Side-chain swaps in a minibinder for a YdhG-like protein

The target is a YdhG-like domain-containing protein from Alphaproteobacteria.

Target sequence: MTPPFASAEIATVFDRVPPDAREGLLRLRRLIFEVAAQDPEVGEVTETLKWGQPSYTAAKAGLGTPLRLGCSKRARFALLVHCQSRVIDNFANRYPAWDKFDGTRAVLFDTPEEVEPLRHGWLIRHALTYHRDKTNLKPNRVEPGRFN

Starting binder: SDEFLEKVLKIYSNLSKEQREEFLKMFKKELKELGENPTKEEIKDFVDGMYDYVLMLLYDDEELKEKVAKYLDEIEKLDVSIKDLIEAAEKMEQ

Here is the predicted structure of the unmutated complex.
């Protein structure tokens, strides 16, 4: 069962969006808590607001990187990540050609049905445990000019 | 640099009165939480959040979102300082 909203203010954010975007965001929220419950190292997820957007982090300090739920300039709703992380890059490498992105900041959705538990659950777990396993980070080798 | 201020004020001018009040209130709240000595990463995170909040305020107006997104995209390329943020808050409050 998905936990209640951490505050009435957070619940209001979900109430302010159109019903199809709200359903999509609620599917992502549910998935965040389901993924966290399945990973014993994540433990509790902290739900707050950052710039009025629901923000989710593993409660264990230093374990993960934040996820946010909101909109993007080109989509009905979005799952946002820290733009300087490699979460989106790693996700796109793992599941190529499935999703729409806003650079390294967000996965973009136009309908709630686009939320896919396995694929987006992988992304969510990756973000929530981002600093746990250094092998999930793709280090740039000391050969930055190889790609020219 | 005054480029940040100019573009934030252009975004602000495109908002309705109610949207401006909400934006300024949130901007000031997030600025207070940012503190006095944010890292460059923390400032970029502030700007990313501001970007997304503006788009949320305009979620039902695709034409205005696209117009405003141009200014938001330009802002993301700037080297923004804490002083830029403080000045923007002061100007919007006028």

All structures and outcomes here are computed predictions, not experimental measurements.

Q: Binder F46, in helix 3, rests against target W51 and hydrogen-bonds to it through the backbone. How does F46A affect the favourability of binding?

A: It is predicted to be unaffected, so the starting design remains the incumbent, the best so far. Alanine loses the packing but keeps the backbone bond, suggesting that the ring is dispensable.

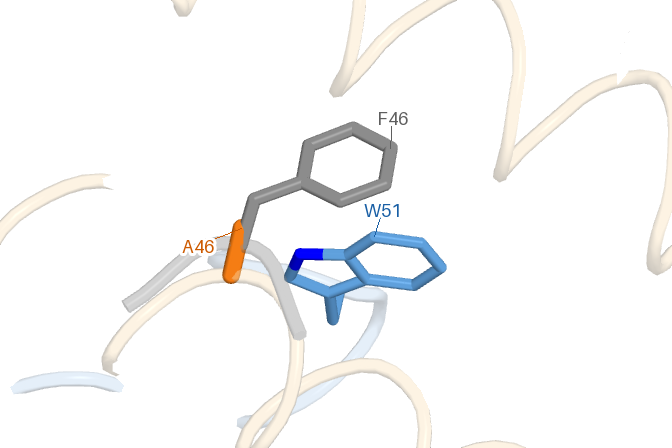
F46A beside target W51, with the old side chain gray, the new one orange and the target blue. The close-ups each come from a single predicted structure, whose polar contacts are dashed; the text follows the consensus of the predictions, so the two can differ.

Q: Binder E30 in helix 2 and M50 in helix 3 lie against target W51, with E30 also bonding to its backbone. In helix 3, G49 grazes target W51 and R68, and L55 grazes target S72 and K73. What does E30I/G49F/M50L/L55Y do to the interaction?

A: It loosens the modelled interaction greatly. No reliable pose emerges, so contacts cannot show which swap is responsible.

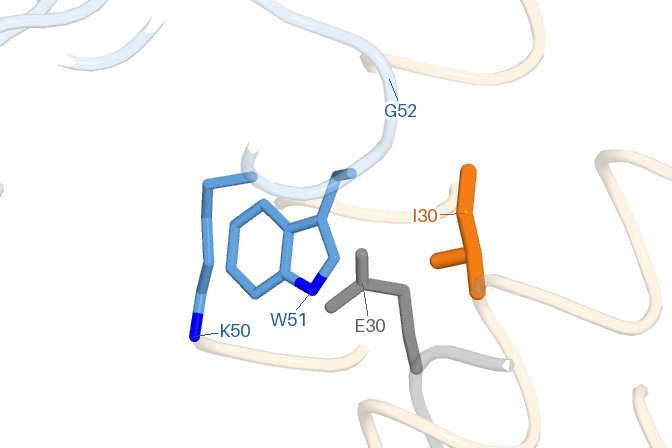
E30I with target K50, W51 and G52.

Q: What happens to binding with G49V alone, replacing the glycine that brushes target W51 and R68?

A: Predicted binding stays level. Valine meets target K50, W51 and R68 in a shifted pose, while binder F23 reaches W51 and binder Y59 hydrogen-bonds to target R76. The extra contacts bring no evident benefit.

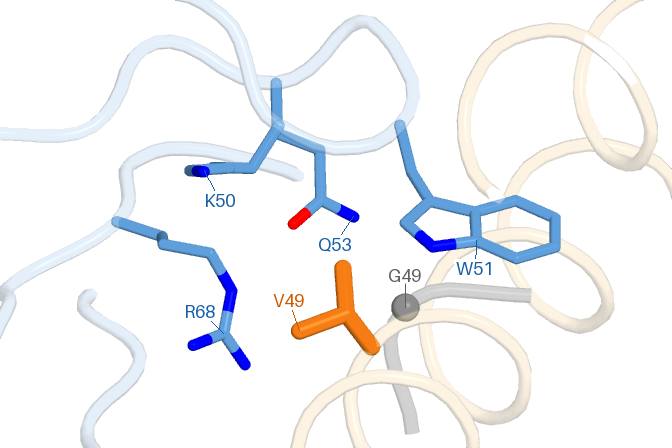
G49V with target K50, W51, Q53 and R68.

Q: Binder F27 in helix 2 joins M50 and Y53 in helix 3 around target W51. Y53 also meets target G52, and binder K65 in helix 4 skims target K73. Does F27Y/M50R/Y53M/K65E favour binding or disfavour it?

A: It strongly disfavours predicted binding, and the binder cannot be placed with confidence. A charged arginine in the hydrophobic cluster is one plausible cause.

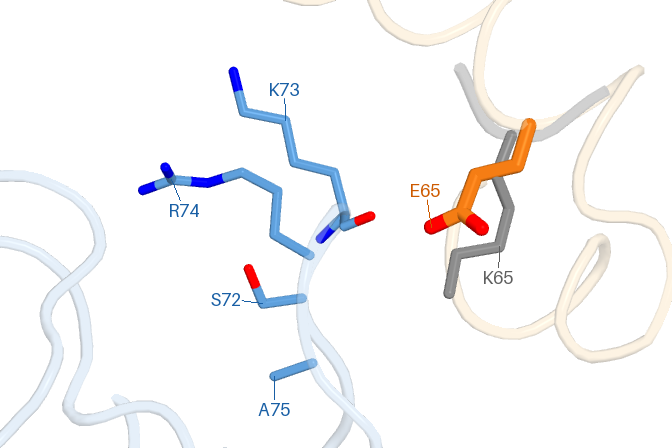
K65E near target S72, K73, R74 and A75, with the variant laid onto the incumbent's pose.

Q: How does G49L, a larger swap at the glycine beside target W51 and R68, affect the favourability of binding?

A: It is essentially unchanged in the prediction. Leucine lies against target K50, W51 and R68, while binder D48 loses its salt bridge to target R105. Gain and loss may cancel.

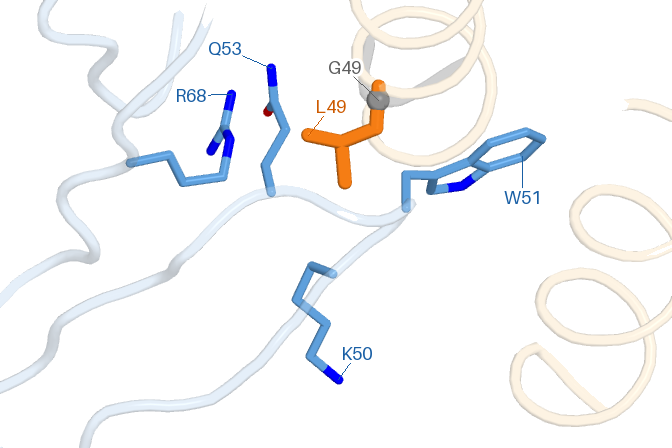
G49L with target K50, W51, Q53 and R68.

Q: What does F27Y, adding a hydroxyl to a binder ring that leans on target W51, do to the interaction?

A: Nothing notable; the modelled interaction holds. Tyrosine keeps the packing, and binder E30 gains a salt bridge to target K50. This swap alone therefore does not explain the loss with F27Y/M50R/Y53M/K65E.

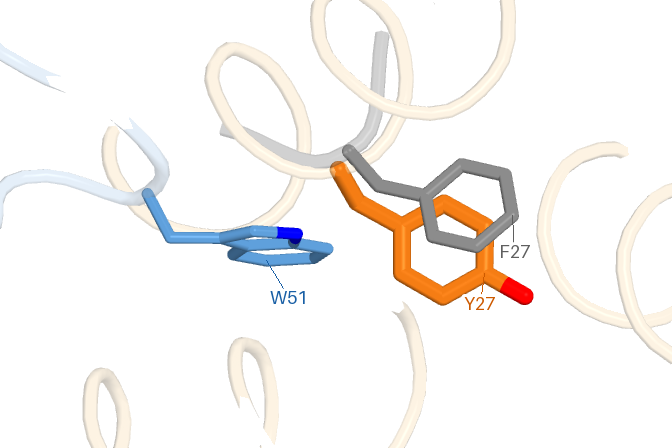
F27Y beside target W51.

Q: What happens to binding with F46T, where the binder's phenylalanine meets target W51 through both ring and backbone?

A: Binding is expected to stay level. Threonine keeps both contacts. The pose shifts, bringing binder K44 against target C83 and binder D52 against target Q53. Again, the ring seems optional.

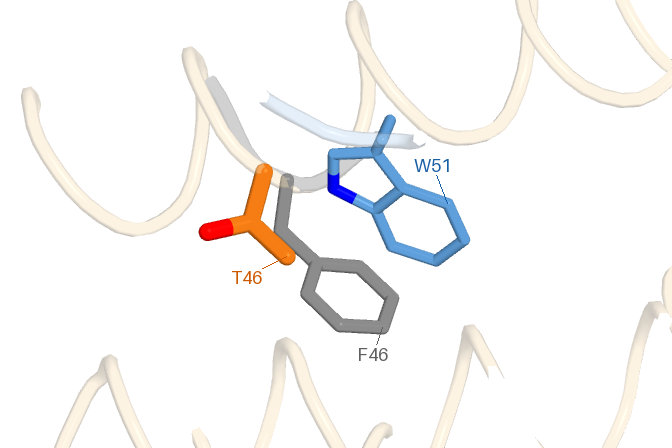
F46T beside target W51.

Q: Binder F27 and M50 flank target W51. In helix 3, E41 lightly touches target H82, and D52 forms salt bridges with target R68 and R105. Does F27D/E41P/M50V/D52N favour binding or disfavour it?

A: It heavily disfavours computed binding, leaving no trustworthy pose. Thinning the hydrophobic cover on W51 and removing the charge facing the arginines could both contribute.

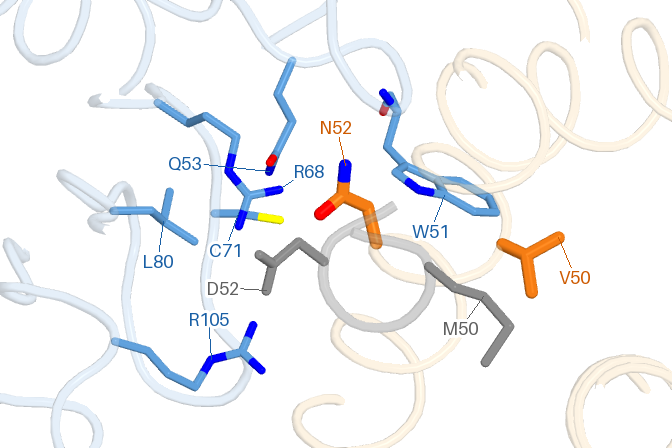
D52N and M50V, laid onto the incumbent's pose, near target W51, R68 and R105.

Q: Binder M26 and F27 in helix 2 press on target W51. In helix 3, K44 only skims target Q84, as G49 does W51 and R68. How does M26I/F27V/K44Y/G49F affect the favourability of binding?

A: It goes down in the prediction, and the pose is uncertain. The branched side chains may fit W51 poorly, or phenylalanine may crowd position 49, but neither effect is isolated.

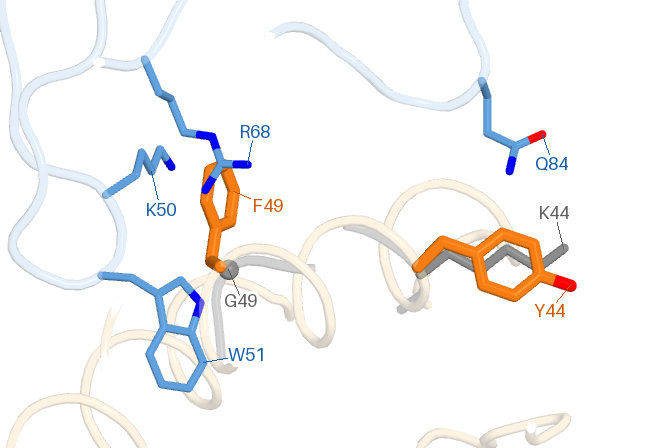
G49F and K44Y with target K50, W51, R68 and Q84.

Q: Binder E76, in helix 4, forms a salt bridge with target R105. What does E76Y do to the interaction?

A: The predicted interaction holds. The pose shifts and tyrosine settles against target C83, perhaps making up for the lost bridge.

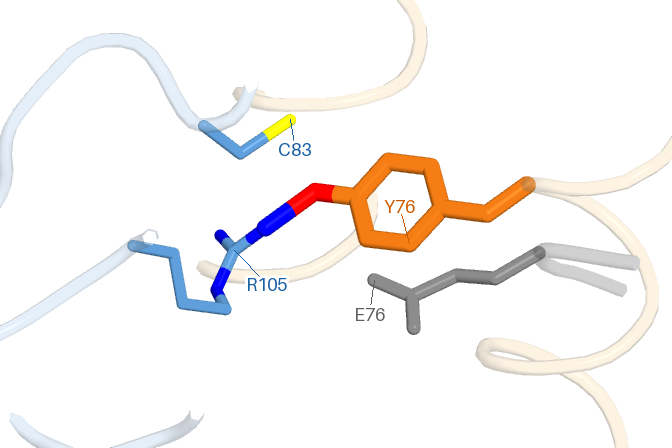
E76Y with target C83 and R105.

Q: Binder D45, in helix 3, makes only glancing contact with target H82. What happens to binding with D45I?

A: Predicted binding improves, and this variant becomes the incumbent. Isoleucine nestles against target P66 and H82 in a shifted pose. Binder K44 now meets target Q84, and binder D48 hydrogen-bonds to target H82 and the backbone of C83. The proline and histidine rings probably suit a hydrophobic neighbour better than a carboxylate, which is costly to pull out of water.

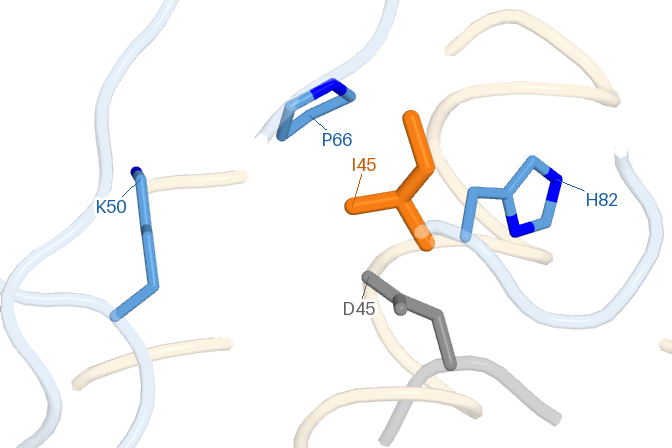
D45I with target K50, P66 and H82.

Q: With I45 carried forward, binder M50 still sits against target W51. Does M50W favour binding or disfavour it?

A: It disfavours modelled binding. The new tryptophan still touches W51, but the pose moves, suggesting that it is too bulky for the methionine's space.

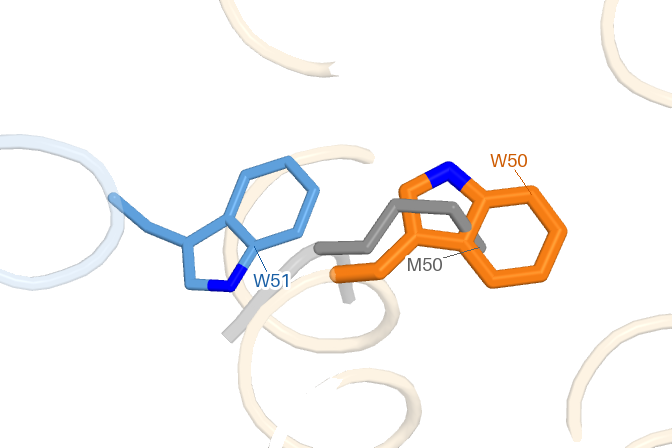
M50W beside target W51.

Q: In the incumbent, K44 lies against target Q84 and hydrogen-bonds to it. How does the charge reversal K44E affect the favourability of binding?

A: It goes up sharply in the prediction, making D45I/K44E the incumbent. Glutamate hydrogen-bonds to target H82 and contacts both H82 and Q84, while binder E41 also closes on H82. An acid probably partners this histidine better than lysine does, and may suit a site rich in basic residues.

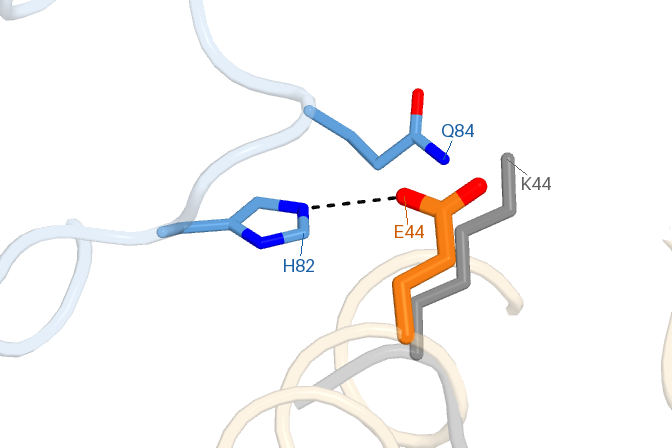
K44E with target H82 and Q84.

Q: Binder E44 bonds to target H82, and binder D52 pairs with target R68 and R105. Binder F23 in helix 2 and E62 in helix 4 graze target W51 and K73, respectively. What does F23I/E44M/D52T/E62S do to the interaction?

A: It loosens the predicted interaction greatly. I23 and S62 make no lasting contact, and M44 keeps the packing without the hydrogen bond. T52 trades its salt bridges for hydrogen bonds to target Q53 and R68 and contact with L80. Losing the acid at 44 is a reasonable suspect, though the other swaps may contribute.

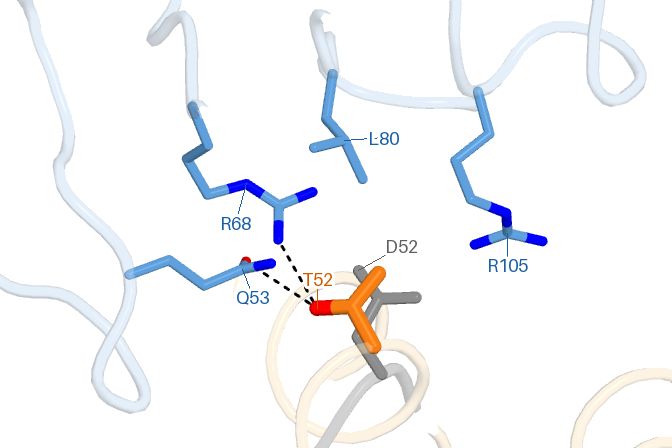
D52T with target Q53, R68, L80 and R105.

Q: Binder F46 contacts target W51, G49 brushes target W51 and R68, and D52 bridges the two arginines. Binder Y59, in a loop, holds target K73 by packing and a backbone hydrogen bond. What happens to binding with F46N/G49E/D52T/Y59S?

A: Computed binding stays level, so the incumbent stands. N46 hydrogen-bonds to W51, while E49 lies against target K50, W51 and R68 and makes a backbone bond to Q53. T52 again meets target Q53, R68 and L80, and S59 lets go of K73. Binder E44 and D48 lose their bonds to target H82, but D48 gains salt bridges to both arginines and binder F23 settles on W51. These changes may balance, and D52T is evidently tolerable in this company.

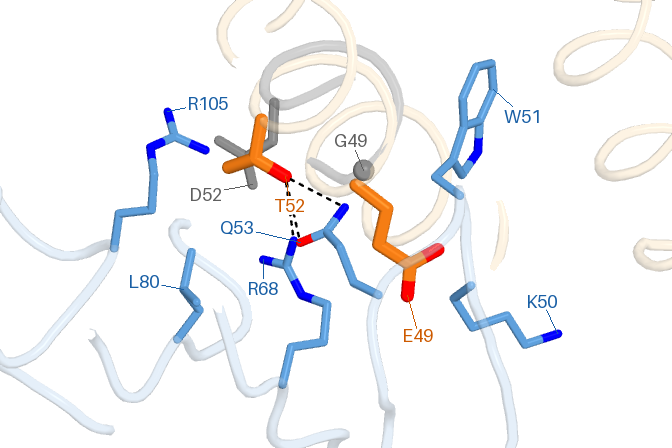
D52T and G49E with target K50, W51, Q53, R68, L80 and R105.

Q: Binder Y59 holds target K73, which binder E62 and K65 only skim. Binder K83, in helix 5, has no persistent target contact. Does Y59F/E62D/K65M/K83S favour binding or disfavour it?

A: It favours predicted binding, and all four swaps are kept. F59 preserves the tyrosine's contacts, D62 forms a salt bridge with K73, and binder E76 gains contact with target C83. M65 and S83 do not steadily touch the target. The new bridge and the removal of a nearby positive charge may help, but no swap can be credited alone.

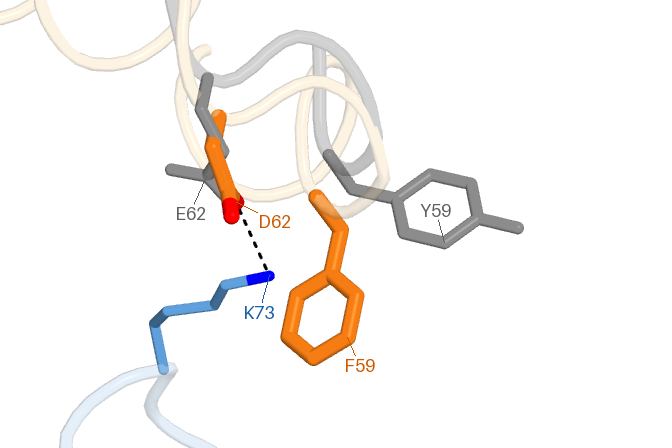
Y59F and E62D beside target K73.

The best design overall carries K44E/D45I/Y59F/E62D/K65M/K83S. Its interface is confidently modelled, and it is predicted to bind far better than the start.

Final binder: SDEFLEKVLKIYSNLSKEQREEFLKMFKKELKELGENPTKEEIEIFVDGMYDYVLMLLFDDDELMEKVAKYLDEIEKLDVSISDLIEAAEKMEQ

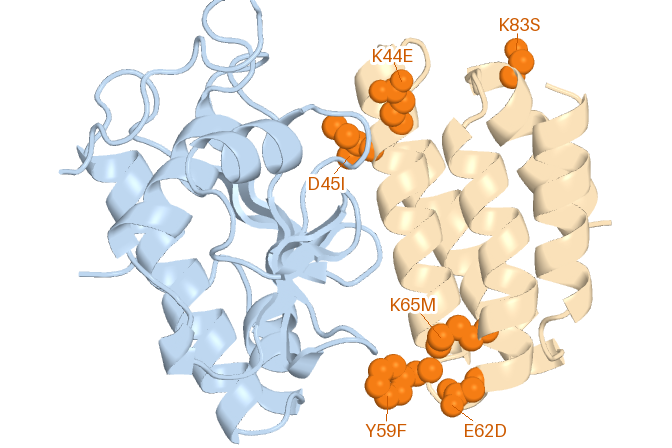
The final complex, with the target pale blue, the binder pale orange and side chains that differ from the start as orange spheres.

The predictions favour a hydrophobic cradle for target W51, supplied by binder M26, F27, M50 and Y53, with hydrogen bonds from E30 and the backbone at 46. Position 27 also accepts tyrosine, 46 can do without its ring, and filling 49 with valine or leucine gains nothing.

The clearest predicted gains lie around target H82: a hydrophobic isoleucine at binder position 45 and a hydrogen-bonding glutamate at 44, supported by E41 and D48. The best design also meets target R68, R105 and K73 with acids at 52, 76 and 62, though some individual salt bridges appear replaceable. Avoid tryptophan at 50 and a return to lysine at 44 or aspartate at 45. Be wary, too, of changing several of positions 26, 27, 30, 50 and 53 together, since every variant that does so is predicted to bind less well.